User: The target is an AraC family transcriptional regulator from Bacteroidota, possibly just one domain of it: MQIYNVDDLFTKNIVTPTPLLKANFNFIVFPTNGNFEQQVGNEIKKVSANQALLVMQGEVTSLLRQSKNVKGYYITFDDKILQQFKDQSYFIKLFTVTPIIQLNSNDSKFLEQVCKLIIQELETPKPDEQIVLYLFQSLLLKLLKSSELKKGSSRQFDIAISFRELVYKHYSEHYSINDYAELLHISSNYLNRCVQNVWNKSAKQFTQQFIILQSQNYLQDFSEPISGIAYHLNFSDPSYFGRLFKKLIGISPQEYRMRLSDIKDN

The starting design is an 84-residue minibinder: VDKELKEVIDLAFEDEDSDKGKTLRYWFLIYFGKFLSIEKFDKLLKALKKANPEKVFEVVKNNISEKDIKKSIKAVEKFAKSLD

Modelled complex:
Amino acid sequence: MQIYNVDDLFTKNIVTPTPLLKANFNFIVFPTNGNFEQQVGNEIKKVSANQALLVMQGEVTSLLRQSKNVKGYYITFDDKILQQFKDQSYFIKLFTVTPIIQLNSNDSKFLEQVCKLIIQELETPKPDEQIVLYLFQSLLLKLLKSSELKKGSSRQFDIAISFRELVYKHYSEHYSINDYAELLHISSNYLNRCVQNVWNKSAKQFTQQFIILQSQNYLQDFSEPISGIAYHLNFSDPSYFGRLFKKLIGISPQEYRMRLSDIKDN
Amino acid sequence: VDKELKEVIDLAFEDEDSDKGKTLRYWFLIYFGKFLSIEKFDKLLKALKKANPEKVFEVVKNNISEKDIKKSIKAVEKFAKSLD
């Protein structure tokens, strides 16, 4: 495993969004001051002081924006370290939803002190790998216990996940929120409540954000005009598509495309 | 590929203290670092922070295939041009 102060990652004042790339490692972002907005797959996660974001290896991710004076810790680790934990199966399940873990003040201070102790040990001339491992295990256990305190109802969580799977399957079709609710055998009002509790947005907002983030895959094919992409994704107004894309990503679809390599050039 | 890699490394250090230079080194780190283990990624990060182009070249050359090096060179060069 490795741990960094956020300041040590060259992230201050860099141009964002960063490239949308597959994560080679599991990682934890734990800000102590300021905030990040991280794209993870087809979701945008805002992580602030006293919160932690957990991202599983293999997720496609990008830093979309950050506050000017962000401080905190960035931790990278592979799956081998998780295999040593008694609670491995529960922790793996938790990672599947890319959680934002809310910490109370005491737990936030605990995590910060543990991060400092790990850094201190790694900076010794001959770091003890077992001391680092046990410190990291204590951090993970604290995060695991904190996540259990913030879980919504099991049914609401299951409905929200099933809804995301349906959106993934049908996002390019003309499905309304009522159509999704019917497939789930629930009311639209209850669907919105479930989505609000898990992702802090309406089902319509979730679906629209999902589609915009999915559109990034289409922008790599330079033979496809931006208006054509918008129409394919069921936007009747390409200008609205462009404004929503810029709002979510921070730059226009055209500017985003300019930073990419054409699929045909690869 | 060795000449092209050296050129993109030099590009990443061209404006060492500017926001453009920091951004180019970060994009270098993520485009090349995606092929590295945690240990090698840390070595690359430290070499970029200390402005050590010889160490950057060594980490990339010894740990990443020529095919993947060529793709990442192209990606970093394309990005650098987009900042102009």

How does it sit?

Reply: Mainly on its second and third helices. In helix 2, Thr23, Tyr26, Trp27, Ile30 and Tyr31 cover a largely nonpolar target stretch from Phe10 to Leu21. In helix 3, Ile38 and Phe41 meet target Phe25, while Asp42 and Leu45 meet target Tyr4. Helix 5 touches target Val15, Arg259 and Leu260. All structures and binding changes here are computed, not measured.

User: The first trial changes binder Lys34 to Gln and Asp42 to His. What happens?

Reply: Lys34 makes a backbone hydrogen bond to target Asn24; Asp42 touches target Gln2 and hydrogen-bonds to Tyr4. Predicted affinity rises, making this the baseline. Gln34 packs against target Leu21, and His42 keeps the hydrogen bond while also packing on Tyr4. Binder Leu36 now bonds to Asn24, and helix 5 leaves Arg259 and Leu260. A ring offering both polarity and surface may suit Tyr4, though either mutation could be responsible.

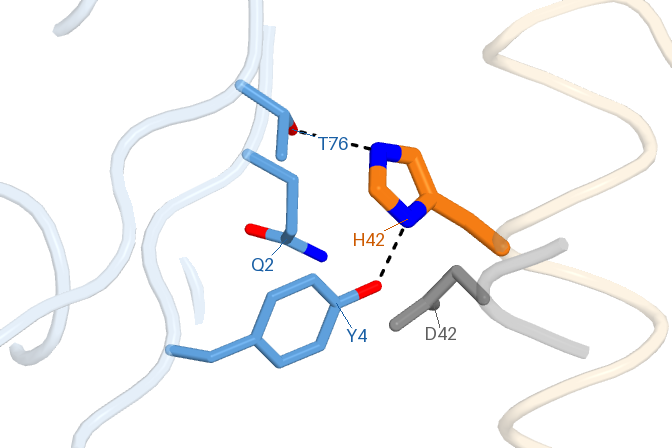
Asp42 to His by target Gln2, Tyr4 and Thr76, with the old side chain gray, the new one orange and target residues blue. Each close-up shows one of several predicted models, with close polar atoms joined by dashes; the text goes by what most predictions agree on, which may be fewer bonds.

User: What about Ile30 to Phe?

Reply: Ile30 rests on target Thr18 and Pro19. The mutant scores below the baseline and is dropped. Phe30 touches the same residues, so its larger ring finds no new partner and may fit less comfortably.

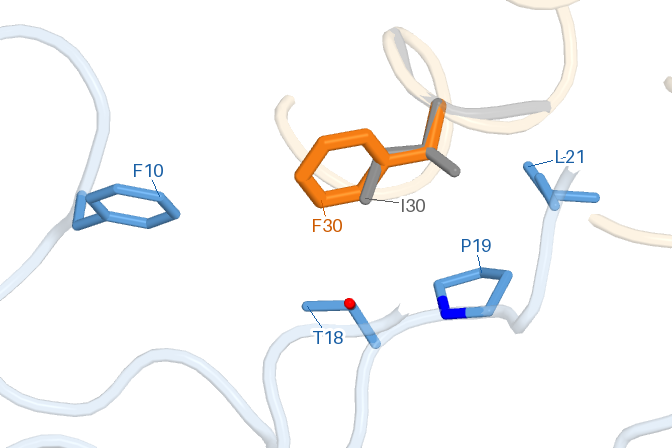
Ile30 to Phe near target Phe10, Thr18, Pro19 and Leu21, with the old binder overlaid on the new pose.

User: Ser37 to Gln with Glu39 to Lys?

Reply: Ser37, in a loop, grazes target Asn24, and Glu39 lies near the similarly charged target Asp78. There is a large predicted loss, so neither stays. Gln37 still only grazes Asn24, and Lys39 finds no steady partner. The pose shifts, parting Gln34 from target Leu21 and Ile38 from Asp78. Any relief from charge repulsion appears to be outweighed.

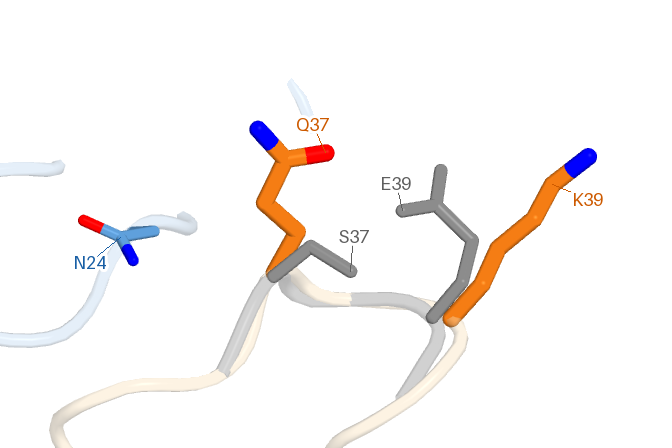
Ser37 to Gln and Glu39 to Lys with target Asn24, the old binder overlaid on the new pose.

User: Thr23 to Phe, Trp27 to Tyr and Phe79 to Ile?

Reply: Thr23 and Phe79 lie against target Val15, and Trp27 against target Thr18 and Pro19. Predicted affinity is far lower, and the baseline stands. Phe23 adds target Ile14, Tyr27 keeps its packing and hydrogen-bonds to the Val15 backbone, and Ile79 loses steady contact. These contacts hardly explain so large a drop, though crowding at 23 or the smaller ring at 27 might contribute.

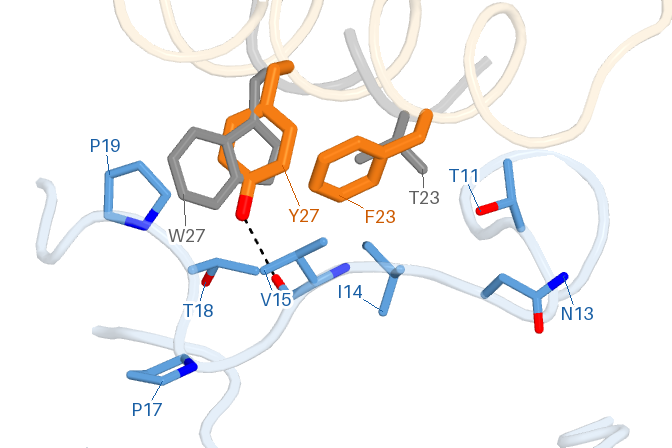
Trp27 to Tyr and Thr23 to Phe beside target Ile14, Val15, Thr18 and Pro19.

User: Tyr31 to Ile, Leu48 to Ile and Phe79 to Gln?

Reply: These touch target Pro19, Phe10 and Val15, respectively. Predicted affinity is essentially unchanged, and the mutations are not kept. Ile31 stays on Pro19, Gln79 joins it there, and Ile48 loses Phe10, as does binder Arg25. Meanwhile, Tyr26 reaches target Leu9 and Trp27 reaches Val15. The positions may be tolerant, or gains and losses may cancel.

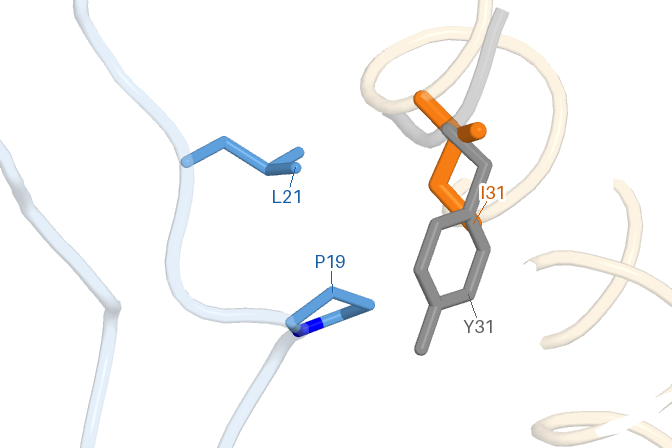
Tyr31 to Ile next to target Pro19 and Leu21.

User: Asp19 to Glu, Ile38 to Val and Ala47 to Gly?

Reply: Asp19 hydrogen-bonds to target Thr11 and Asn13, Ile38 sits among target Phe25, Thr76, Phe77 and Asp78, and Ala47 has no steady target contact. The combination is predicted to stabilize the complex and becomes the baseline. Glu19 keeps only the Thr11 bond, and Gly47 remains uninvolved. Val38 adds target Met1 and Gln2, plus a backbone hydrogen bond to Asp78. Its shorter side chain may let the helix settle closer, but the trial does not isolate that effect.

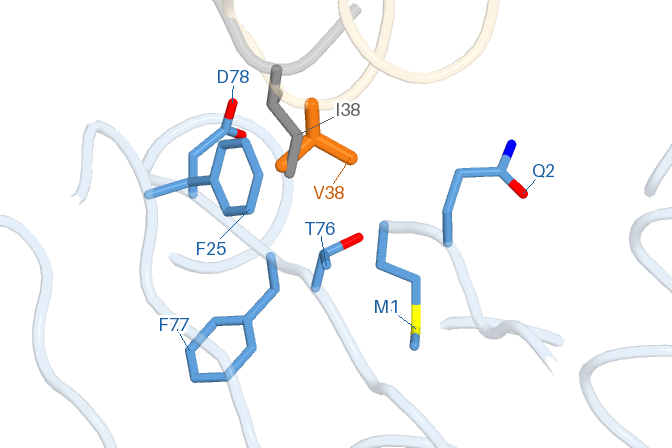
Ile38 to Val among target Met1, Gln2, Phe25, Thr76, Phe77 and Asp78.

User: Suppose Tyr31 goes to Phe and Val38 back to Ile.

Reply: Tyr31 lies on target Pro19 and Leu21, while Val38 holds the pocket just described. Predicted affinity falls sharply, so both are discarded. Phe31 keeps the same partners, but Ile38 loses Met1 and the Asp78 bond. Helix 2 also trades contacts, losing Glu19's hydrogen bond while gaining one from Thr23. This supports valine at 38, although losing Tyr31's hydroxyl could matter too.

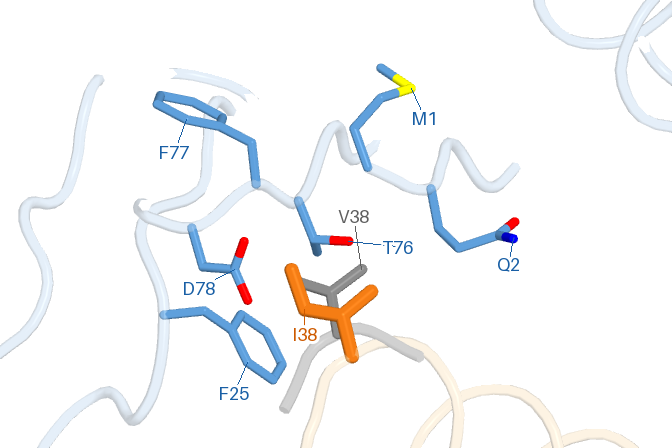
Val38 to Ile among target Met1, Gln2, Phe25, Thr76, Phe77 and Asp78.

User: Phe35 to Trp, Phe41 to Trp and Leu45 to Ile?

Reply: Phe35 brushes target Asn24, Phe41 packs against target Phe25, and Leu45 against target Tyr4 and Phe10. The result is a predicted loss, leaving the baseline in place. Neither tryptophan gains a partner. Ile45 exchanges Phe10 for target Leu9, and binder Arg25 also leaves Phe10. Poorer cover of that ring, or unproductive tryptophan bulk, could be the cause.

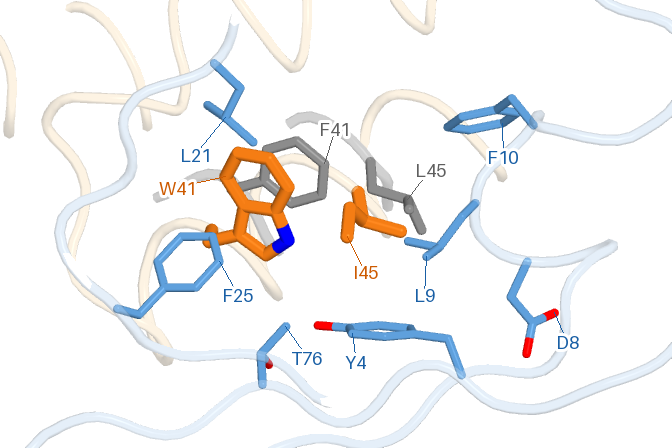
Leu45 to Ile and Phe41 to Trp near target Tyr4, Leu9, Phe10 and Phe25.

User: Glu19 to Met with Leu48 to His?

Reply: Glu19 hydrogen-bonds to target Thr11, and Leu48 touches target Phe10. This pair is predicted to destabilize the complex and is set aside. The binder docks differently, with Met19 in the target's Phe25 pocket and His48 just brushing target Asp265. A new nonpolar side chain may invite a competing pose, though the rearrangement obscures each mutation's role.

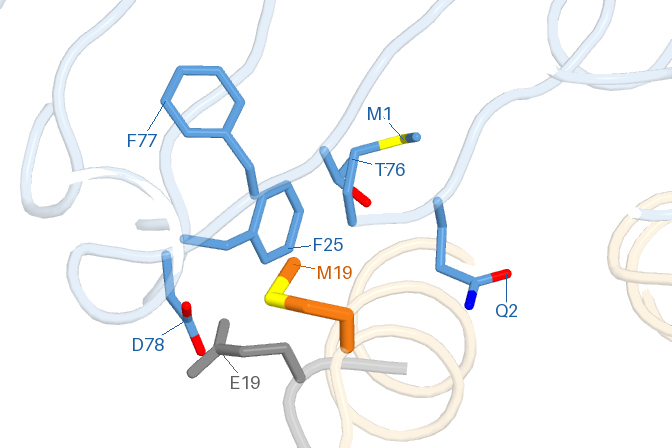
Glu19 to Met near target Phe25, Thr76, Phe77 and Asp78, with the old binder overlaid on the new pose.

User: Glu19 to Lys, Tyr26 to Asn and Phe79 to Leu?

Reply: Glu19 bonds to target Thr11, Tyr26 covers target Phe10 and Ile14, and Phe79 meets target Val15. Predicted affinity is lower, so the baseline stays. Lys19 touches target Asn13, Asn26 takes over bonding to Thr11, and Leu79 has no steady contact. Binder Arg25 and Leu48 leave Phe10, and Trp27 leaves target Thr18. Plausibly, a small polar residue cannot replace tyrosine over this nonpolar patch, but the other mutations may share the cost.

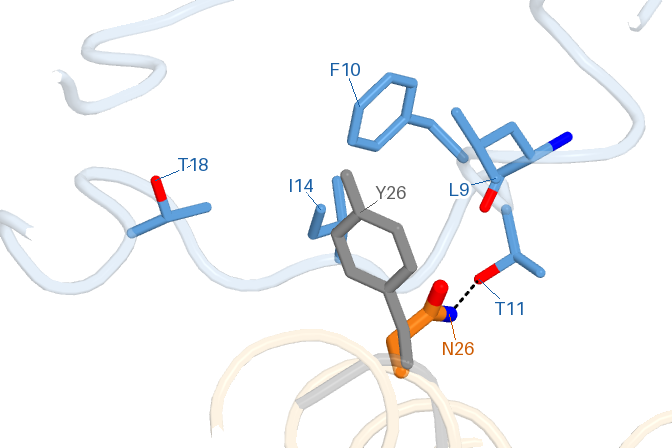
Tyr26 to Asn beside target Leu9, Phe10, Thr11, Ile14 and Thr18.

User: And binder Lys22 to Ser alone?

Reply: Lys22 lies along target Phe10. The mutant scores below the baseline and is not retained. Ser22 only skims Phe10 and target Asn13. Some packing appears elsewhere, but the hydrogen bonds from Glu19 and Leu36 to the target disappear. Lysine's long carbon chain probably provides cover that serine cannot.

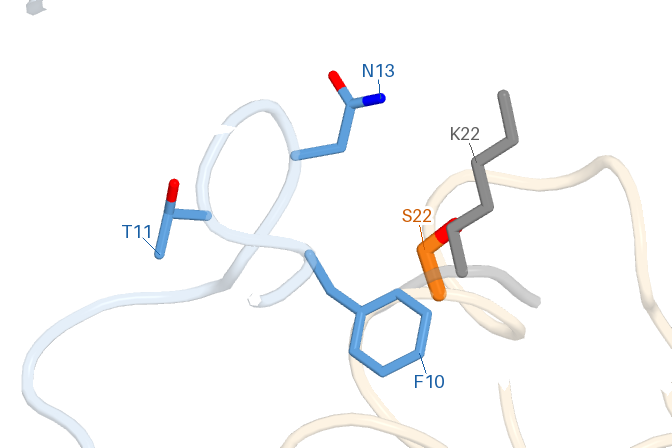
Lys22 to Ser near target Phe10, Thr11 and Asn13.

User: How about Leu45 to Phe?

Reply: Leu45 spans target Tyr4 and Phe10. Here there is a predicted gain, and Phe45 enters the baseline. It keeps both partners and adds target Leu9. Binder Phe41 now reaches Tyr4, and Trp27 hydrogen-bonds to the target Val15 backbone. The ring likely fills this aromatic, nonpolar patch better, covering Leu9 without giving up Phe10 as isoleucine does.

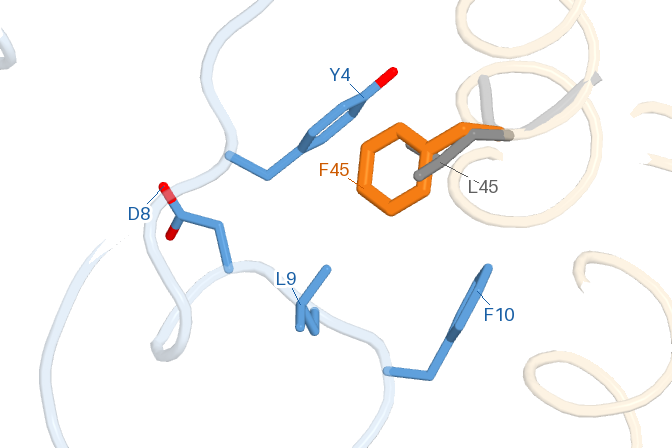
Leu45 to Phe among target Tyr4, Asp8, Leu9 and Phe10.

User: Lys67 to Ile?

Reply: Lys67, in helix 5, makes no steady target contact. Predicted affinity stays about level, and lysine is kept. Ile67 is equally uninvolved, which probably explains the result, even though Glu19 picks up a hydrogen bond to target Asn13.

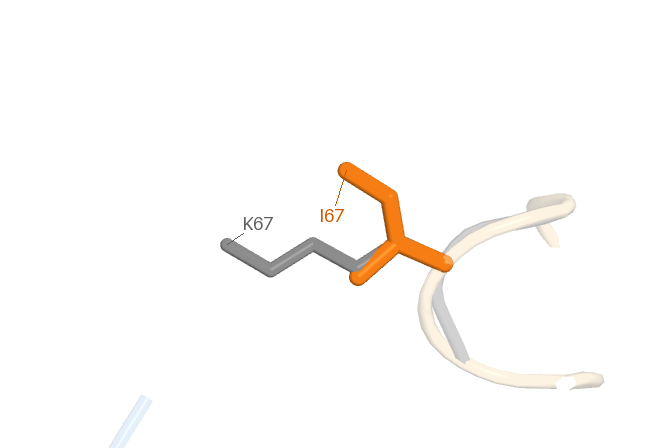
Lys67 to Ile, with the old binder overlaid on the new pose and no target residue near enough to draw.

User: Binder Lys22 to Arg, Leu48 to Glu and Phe79 to Tyr?

Reply: Lys22 touches target Phe10 and Thr11, Leu48 touches Phe10, and Phe79 touches target Val15. Predicted affinity falls steeply, and the baseline holds. No reliable pose emerges, so the new contacts are unknown. Glutamate's charge beside Phe10 could be unfavorable, but that is conjecture.

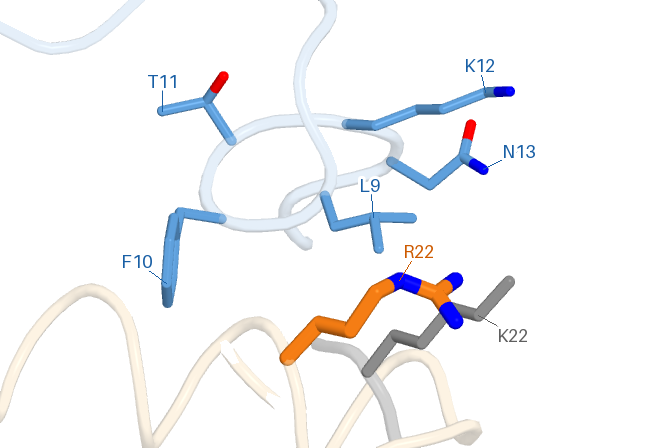
Lys22 to Arg near target Leu9, Phe10, Thr11, Lys12 and Asn13.

User: Which design comes out best overall?

Reply: The one carrying Asp19 to Glu, Lys34 to Gln, Ile38 to Val, Asp42 to His, Leu45 to Phe and Ala47 to Gly. Its interface is confidently modelled, and its predicted affinity is far higher than the starting design's.

Its sequence is: VDKELKEVIDLAFEDEDSEKGKTLRYWFLIYFGQFLSVEKFHKLFKGLKKANPEKVFEVVKNNISEKDIKKSIKAVEKFAKSLD

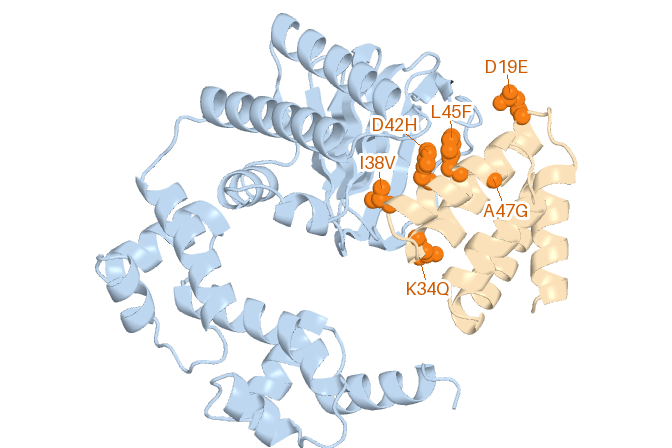
The final complex, with the target pale blue, the binder pale orange and side chains that differ from the start as orange spheres.

User: So what does this target want from a binder?

Reply: The predictions favor close nonpolar cover of target Tyr4, Leu9 and Phe10. Binder Phe45 and the long chain of Lys22 have the clearest support, with Tyr26 and Leu48 also covering Phe10. Along target Val15 to Pro19, they favor keeping Thr23, Trp27 and Ile30.

Evidence from combined mutations points to a small branched valine at binder position 38 for the target's Phe25 pocket. It also suggests His42 to pack and hydrogen-bond at target Tyr4, Gln34 against target Leu21, and a hydrogen-bonding residue at 19 facing target Thr11.

The predictions discourage a ring at binder position 30 and a short side chain at 22. Less certainly, they argue against extra bulk at 23, 35, 38 or 41, small polar residues at 26, charge at 48, and changing 37 and 39 together.